# A nanobody on an MPN domain: reading the interface edit by edit

## The starting design and how it sits

The target is an MPN domain-containing protein from Nitrososphaerota, and the binder is a nanobody of 116 residues. Both chains are numbered sequentially.

Target sequence: MIRIPRKVVDELSNDVSRRYPEEACGLLIGRLDSGIRMVRYHVSTKNSHVGERNRRYLIDPLEYMRIEDEAARNGEMVVGVYHSHPDAPAIPSNFDHLNAVPFLSYVILSVSRGRVVEISAWFLNEVAWKLERDLLEVVE

Starting nanobody sequence: QVQLQESGGGLVQAGGSLRLSCVASGRSFSHAAVVWFRQAPGKERKFVAAIHKSQTAYAESVKGRFTISRDNAKNTVHLQMNSLKPEDTAVYYCHSLDPASGDFYWGKGTQVTVSS

Predicted complex (target, then binder):
């Protein structure tokens, strides 16, 4: 399960809408509490993917590590990665499945014509070794 | 780029112990998840254990017997395997997953053989 404050959901939606039609990406920062990923804030990241393909994202590893280290100094951690699917469903692509990292939540925002129309969360099943739909709870 | 090399496999009697090591060369992989998989002859590759930062997970069949650990100063991940059983016989692979780039790396594998 991942819990995301309403304010953060709105910020994610604004971020990915502003970057439409590009695939947007970023990090979800918070804590793990009793197996629940408690998101506190997000960090928008550049999609550093080189190429003509609009269905992939890449976060610069040095940028990732800097954000991760800053979170750790504040007693927090990267609990997930978010990215957008411009004009496509909020369902993991083959790339998302193949590149899934254990222990991280994958939040996908479907953006249609510059507006978020669906948000979903996914988590790696270690037995099947594939992303499975996870519970996303928005907290007020 | 990261290159992975496993070591510590071998032949051991049931009930014995082995300690596998996965050493990364090149860039630090402290931000990456590291996963041990194993593949028995004629079977698909199966999850054994994973580590990412302070989080660990284990396949049900190895819980309580295997321990994954990480030494970031040496760019090394270990798999301590205790109370080995014949069904643990497999080639063990180290796998690194970079959550930022999506890059992944595989080691060449190390053979573990547990005799009854």
């Amino acid at each position: 399960m991942i819990r995301i404050p309403r304010k953060v959901v709105d910020e994610l939606s604004n971020d990915v809408s502003r970057r439409y039609p590009e695939e947007a990406c970023g990090l979800l920062i918070g804590r793990l509490d009793s197996g629940i990923r408690m998101v506190r804030y997000h960090v928008s990241t550049k999609n550093s993917h080189v190429g003509e393909r609009n269905r992939r994202y890449l976060i610069d590893p040095l940028e990732y590590m800097r954000i991760e280290d800053e979170a750790a100094r504040n007693g927090e951690m990267v609990v997930g990665v978010y990215h957008s699917h411009p004009d496509a469903p909020a369902i993991p692509s083959n790339f998302d499945h193949l590149n899934a990292v254990p222990f991280l939540s994958y939040v996908i925002l479907s953006v249609s014509r510059g507006r978020v129309v669906e948000i979903s969360a996914w988590f790696l099943n270690e037995v099947a070794w594939k992303l499975e739909r996870d519970l996303l709870e928005v907290v007020e | 780029q990261v290159q992975l090399q496993e070591s510590g496999g071998g032949l051991v009697q049931a009930g014995g112990s082995l300690r596998l090591s996965c050493v990364a060369s090149g860039r630090s992989f402290s931000h990456a998840a590291v996963v041990w998989f194993r593949q028995a002859p004629g079977k698909e590759r199966k999850f054994v254990a994973a580590i990412h930062k302070s989080q660990t997970a284990y396949a049900e069949s190895v819980k309580g017997r295997f321990t994954i650990s990480r030494d970031n100063a040496k760019n090394t991940v270990h798999l301590q395997m205790n109370s080995l059983k014949p069904e643990d016989t497999a080639v063990y692979y180290c796998h690194s997953l970079d959550p930022a780039s999506g890059d992944f790396y595989w080691g060449k594998g190390t053979q573990v053989t547990v005799s009854s």

Q: How does the starting design sit on the target?

A: In the model, its three CDRs and part of its framework cover a mostly greasy surface. From CDR1, H31 rests on the target's M65, A33 on P102 and V35 on W129. Framework residues F37 and F47 also meet W129, and F47 reaches E126. In CDR2, A50, H52, Q55 and A57 gather around the target's F103, with H52 also touching L104. Q55 hydrogen-bonds to R37, and K53 forms a salt bridge with E68. In CDR3, P99 lies against Y64, V101 and L104, while A100 nestles among I59, P61 and Y64 and pairs with I59, backbone to backbone.

Q: How far can these answers be trusted?

A: No laboratory measurement supports them; structures and outcomes alike are computed. Each step makes one edit to the working design, which changes only when an edit is predicted to improve it.

## CDR3 beside I59, and the CDR2 patch on F103

Q: Good or bad for binding: A to S at position 100?

A: Bad, by prediction, and by a large margin; the working design keeps A100. The alanine sits among the target's I59, P61 and Y64. With serine, the model finds no placement it can trust, so the new contacts can't be read. Serine is nearly as small, so its added polarity in a largely nonpolar spot may be the problem.

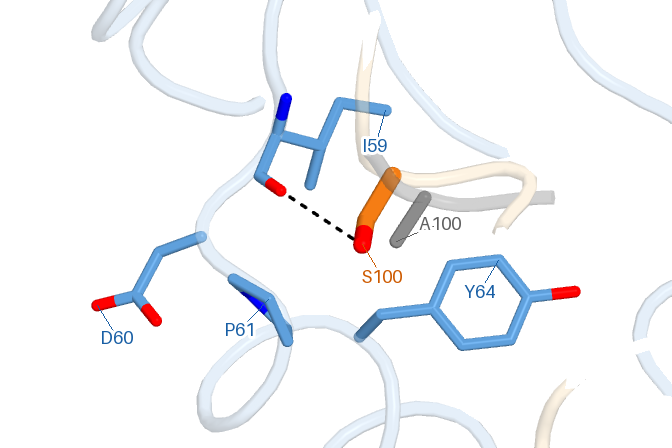
Binder edit A100S, with the old side chain in gray, the new one in orange and the target's I59, D60, P61 and Y64 in blue. Here and below, any dashes link polar atoms that lie close in one sampled model; the text counts only contacts that most of the models share.

Q: Predict the consequence of A to L at position 50 for target engagement.

A: Probably much weaker engagement, so A50 stays. This CDR2 alanine lies against the target's F103. The leucine variant has no reliable modelled pose. Leucine is greasy enough for such a neighbor, which makes its extra bulk the likelier trouble.

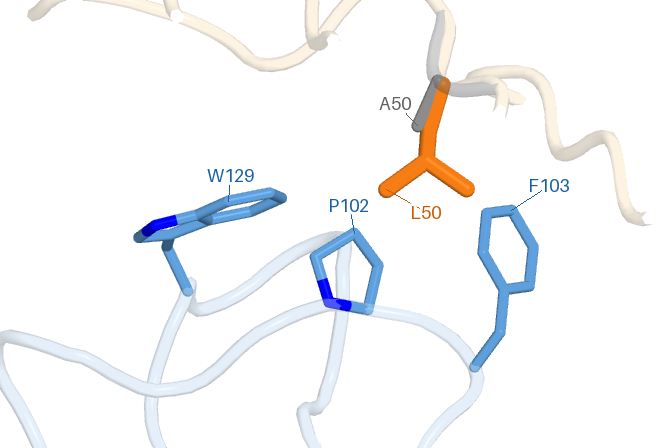
Binder edit A50L, laid onto the earlier design's pose, near the target's P102, F103 and W129.

Q: Will T to I at position 56 let the binder engage the target more strongly?

A: No, about as strongly, the model predicts, and T56 is retained. The threonine, in CDR2, only grazes the target's F103, and the isoleucine does the same. With so little contact before or after, a greasier side chain probably has little to act on.

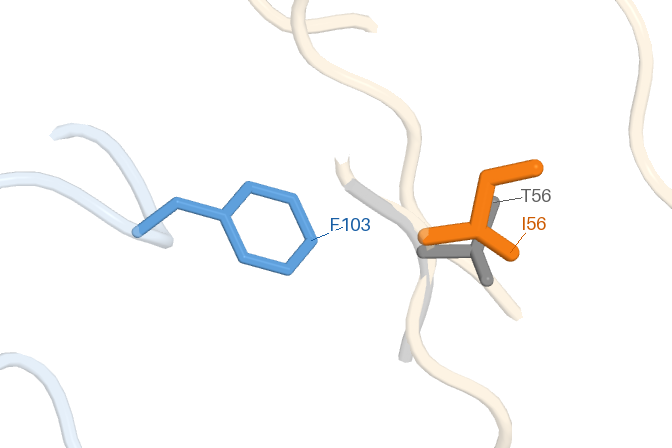
Binder edit T56I, near the target's F103.

## CDR1 by M65, with CDR2 and CDR3 revisited

Q: Could you kindly advise me whether H to F at position 31 weakens or strengthens the grip of this binder on the target?

A: It weakens it severely, according to the prediction, and H31 remains. The CDR1 histidine packs against the target's M65, on a helix that also carries E68 and D69. Phenylalanine keeps an aromatic ring but loses the polar nitrogens, and the model can't settle on a pose. That loss of polarity may matter beside an acidic stretch of helix.

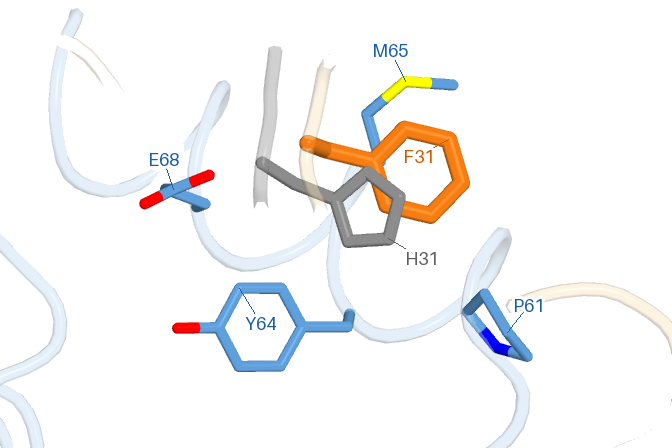
Binder edit H31F, near the target's P61, Y64, M65 and E68.

Q: Classify the A to G variant at position 50 as affinity-enhancing, affinity-reducing, or neutral toward the target.

A: Affinity-reducing, by a large predicted margin; the working design still has A50. Glycine removes the small methyl group that meets the target's F103, and confidence in the pose goes too. Leucine also failed here in the predictions, so the site seems to suit a side chain that is small but not absent.

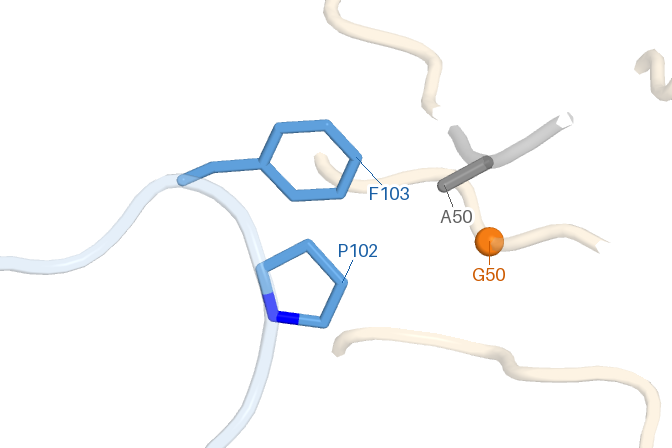
Binder edit A50G, near the target's P102 and F103.

Q: Should I expect G to D at position 102 to boost binding?

A: No, expect a steep decline, as modelled, so G102 is kept. This CDR3 glycine makes only slight contact with the target's N99. Aspartate brings both a side chain and a negative charge to a place that had neither, and no dependable pose results. Either change could be to blame.

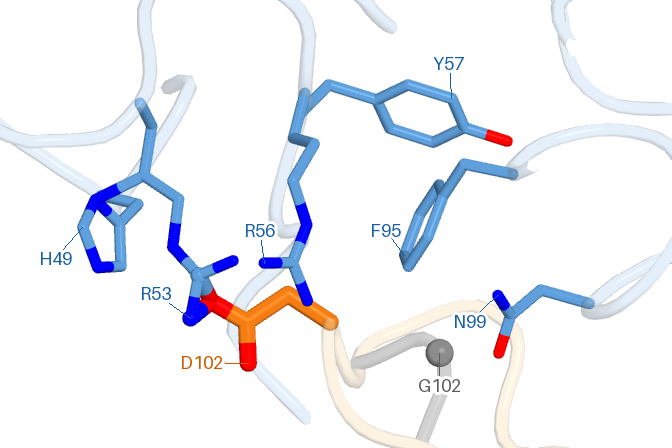
Binder edit G102D, near the target's H49, R53, R56, Y57, F95 and N99.

## P99, and the CDR1 contacts again

Q: Good or bad for binding: P to I at position 99?

A: Bad, though the predicted loss is plain rather than drastic; P99 stays. The isoleucine keeps the proline's contacts with the target's Y64, V101 and L104 and even adds V81. Elsewhere, the binder's H52 lets go of L104. That one lost contact hardly accounts for the decline, though proline's stiffness may help hold the loop in shape.

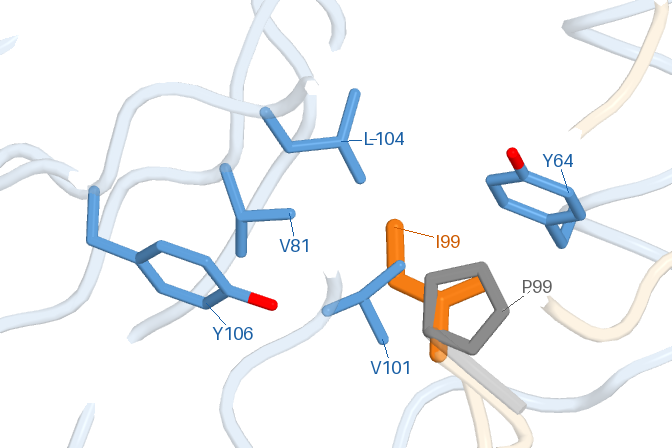
Binder edit P99I, near the target's Y64, V81, V101, L104 and Y106.

Q: Predict the consequence of H to V at position 31 for target engagement.

A: Probably far weaker engagement, and H31 is kept again. Valine could still offer a greasy surface to the target's M65, yet the model has no confidence in where the binder sits. Like phenylalanine, valine lacks histidine's polar nitrogens, which fits the idea that they are useful here.

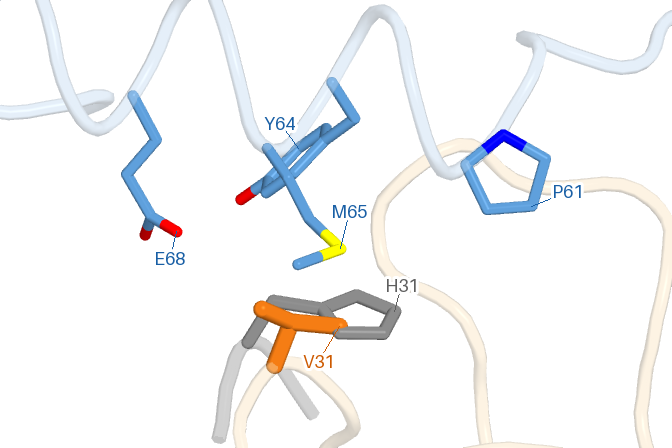
Binder edit H31V, near the target's P61, Y64, M65 and E68.

Q: Will A to L at position 33 let the binder engage the target more strongly?

A: No, much less strongly, on the computed evidence, so A33 remains. This CDR1 alanine touches the target's P102. The leucine version yields no trustworthy pose. Both residues are nonpolar, so the larger size is the likelier cause.

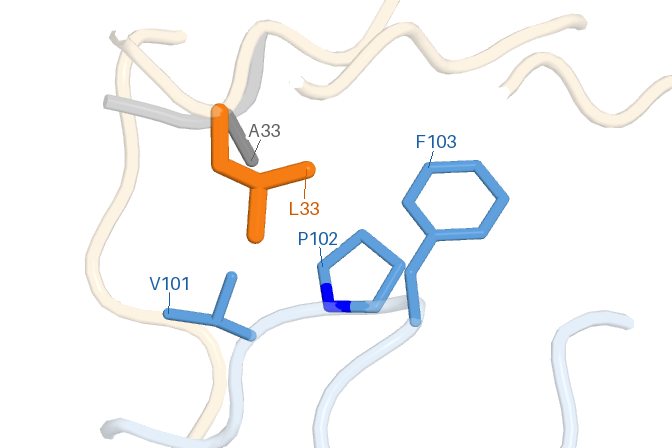
Binder edit A33L, laid onto the earlier design's pose, near the target's V101, P102 and F103.

## Position 52, facing both F103 and E68

Q: Could you kindly advise me whether H to Y at position 52 weakens or strengthens the grip of this binder on the target?

A: It strengthens it, the model predicts, and Y52 enters the working design. The CDR2 histidine packs on the target's F103 and L104. Tyrosine keeps both contacts and adds hydrogen bonds to Y64 and E68. An aromatic ring with a polar hydroxyl plausibly suits a site where greasy and polar neighbors meet.

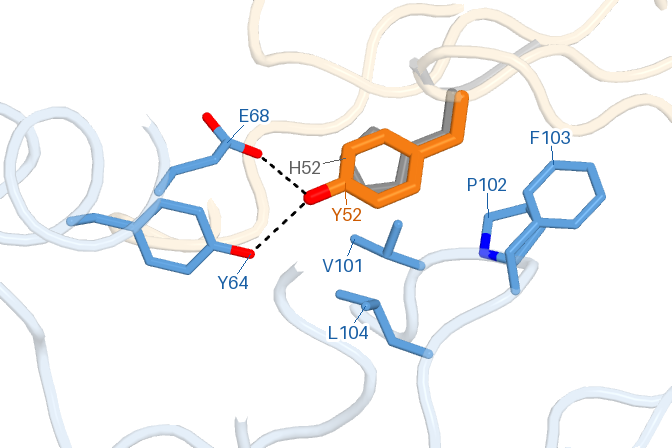
Binder edit H52Y, near the target's Y64, E68, V101, P102, F103 and L104.

Q: Classify the L to I variant at position 97 as affinity-enhancing, affinity-reducing, or neutral toward the target.

A: Neutral, by prediction, and L97 is retained. The CDR3 leucine packs on the target's W129, whereas isoleucine packs on V101 instead. Nearby, the binder's A33 gains V101 and S101 gains L58. The two side chains are alike in size and greasiness, and the swapped contacts appear to balance out.

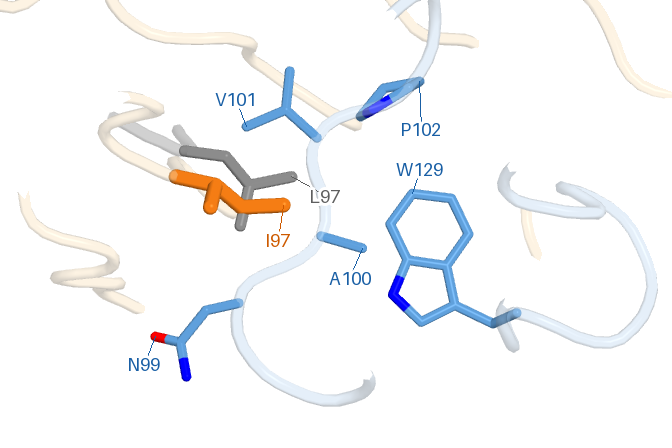
Binder edit L97I, near the target's N99, A100, V101, P102 and W129.

Q: Should I expect Y to D at position 52 to boost binding?

A: No, expect a sharp predicted decline; Y52 stays. Aspartate gives up the aromatic ring that lies on the target's F103 and L104, and it puts a negative charge near E68, which is also negative. Repulsion is a reasonable suspicion, but with no firm pose it can't be checked.

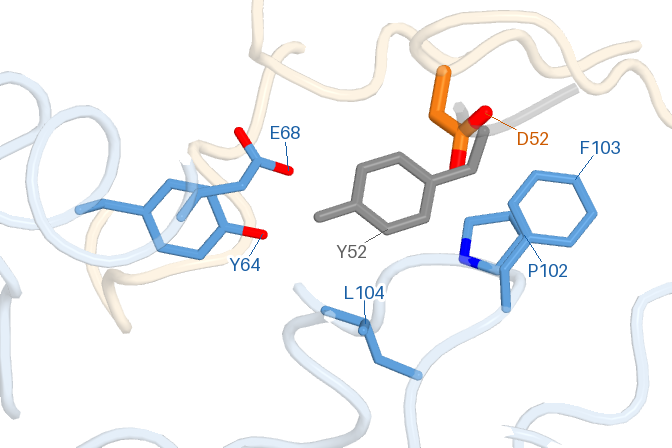
Binder edit Y52D, near the target's Y64, E68, P102, F103 and L104.

## CDR1 off the surface, then back to CDR2 and CDR3

Q: Good or bad for binding: A to F at position 32?

A: Good, in the model's estimate, and F32 joins Y52 in the working design. The contacts don't say why: neither the CDR1 alanine nor the phenylalanine steadily touches the target. Any benefit would have to be indirect.

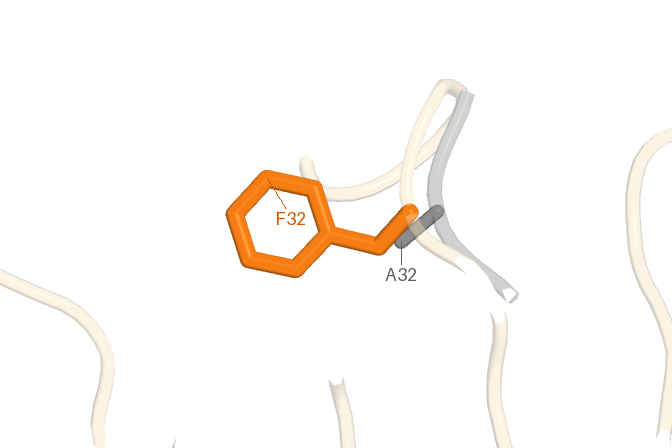
Binder edit A32F, with no target residue close enough to be drawn.

Q: Predict the consequence of A to Y at position 100 for target engagement.

A: Probably much weaker engagement, so A100 is unchanged. The alanine sits close to the target's I59, P61 and Y64, and tyrosine is far larger. No convincing pose emerges, and crowding is the simplest explanation. Serine failed here as well in the predictions, despite its small size.

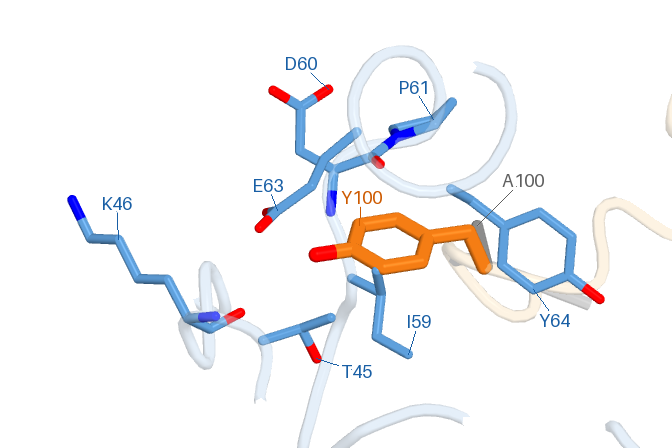
Binder edit A100Y, laid onto the earlier design's pose, near the target's T45, K46, I59, D60, P61, E63 and Y64.

Q: Will T to V at position 56 let the binder engage the target more strongly?

A: No, about as strongly, as computed, and T56 stays put. Valine brushes the target's F103 as lightly as threonine does. Isoleucine behaved the same way, so this edge of CDR2 seems tolerant.

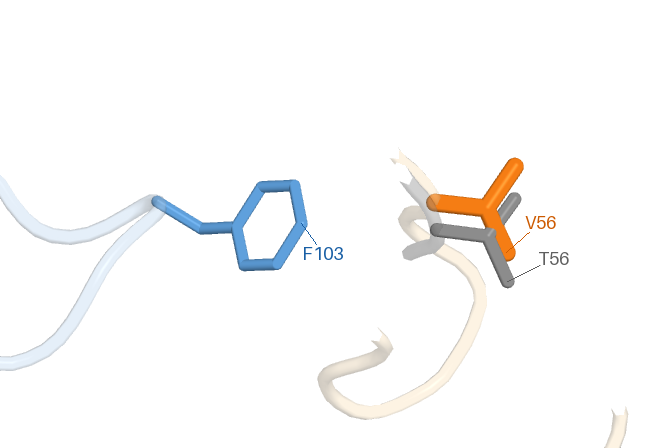
Binder edit T56V, near the target's F103.

Q: Could you kindly advise me whether Y to V at position 52 weakens or strengthens the grip of this binder on the target?

A: It weakens it greatly, by prediction, and Y52 is kept. Valine is greasy but has no ring to lay on the target's F103 and L104, and no hydroxyl to hydrogen-bond with Y64 and E68. The model offers no secure pose, which is in keeping with the loss of both features.

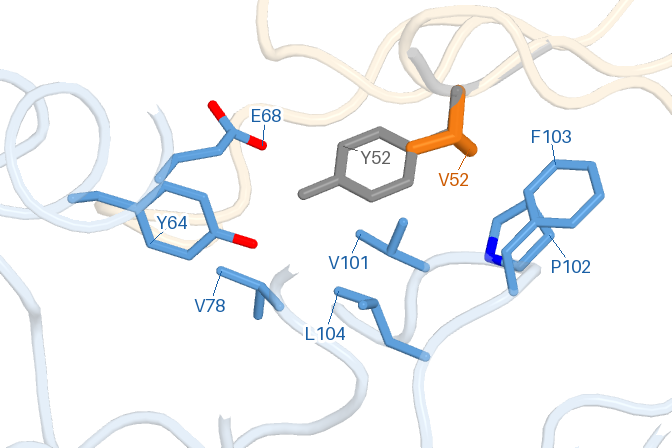
Binder edit Y52V, laid onto the earlier design's pose, near the target's Y64, E68, V78, V101, P102, F103 and L104.

Q: Classify the D to L variant at position 98 as affinity-enhancing, affinity-reducing, or neutral toward the target.

A: Affinity-enhancing, with a large predicted gain, and L98 is carried forward. The CDR3 aspartate only skims the target's P61 and V101. Leucine packs on P61, Y64 and M65, a better match for a greasy patch than a charged side chain. The surroundings shift too: L97 gains V101, A100 trades P61 for V81 and S101 gains P61, while A33 loses P102 and P99 loses V101.

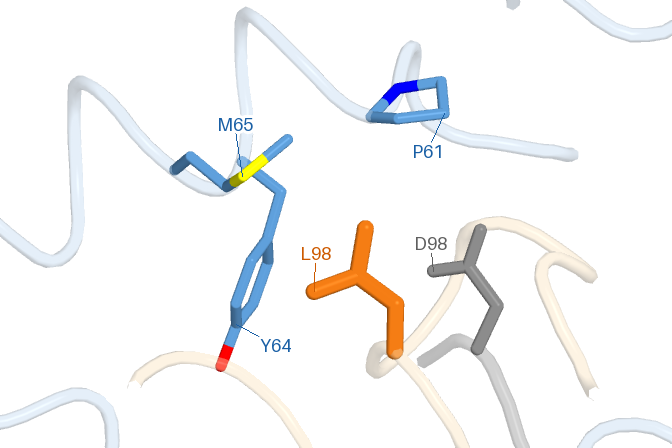
Binder edit D98L, near the target's P61, Y64 and M65.

## The finished interface

Q: Which design comes out best overall?

A: The one carrying Y52, F32 and L98, predicted to be far better than the start. Its modelled pose is confident, and H31 now hydrogen-bonds to the target's D69 as well as packing on M65, E68 and D69.

Final nanobody sequence: QVQLQESGGGLVQAGGSLRLSCVASGRSFSHFAVVWFRQAPGKERKFVAAIYKSQTAYAESVKGRFTISRDNAKNTVHLQMNSLKPEDTAVYYCHSLLPASGDFYWGKGTQVTVSS

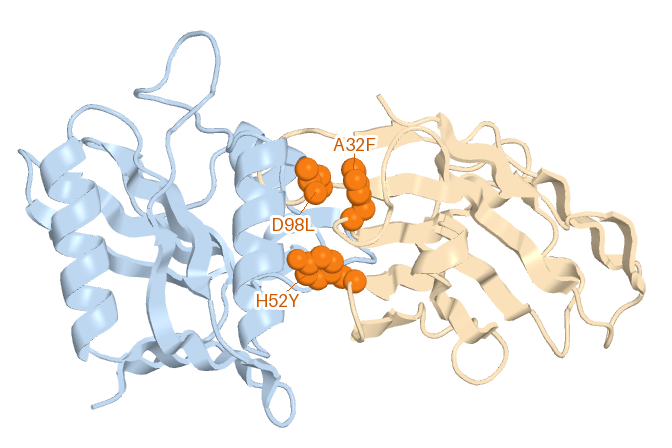
The whole final complex, with the target in pale blue, the binder in pale orange and the side chains that differ from the start as orange spheres.

Q: What does this target want from a binder?

A: The predictions favor a greasy CDR3 tip, with leucine at 98 against the target's P61, Y64 and M65. They favor tyrosine at 52, which joins a ring for F103 to hydrogen bonds with Y64 and E68; aspartate and valine both fail there. Histidine suits 31, where neither phenylalanine nor valine replaces it.

Alanine is favored at 50 and 100, where both smaller or more polar and bulkier substitutes do badly, and at 33, where only leucine was tried. Proline at 99 is preferred to isoleucine, and glycine at 102 to aspartate. Positions 56 and 97 tolerate the similar greasy residues tested. Phenylalanine at 32 helps for reasons the contacts don't reveal.

K53, paired with the target's E68, and Q55, bonded to R37, look worth keeping, though neither was tested. What to avoid, on this evidence, is bulk in the tight alanine sites and new negative charge at 52 or 102.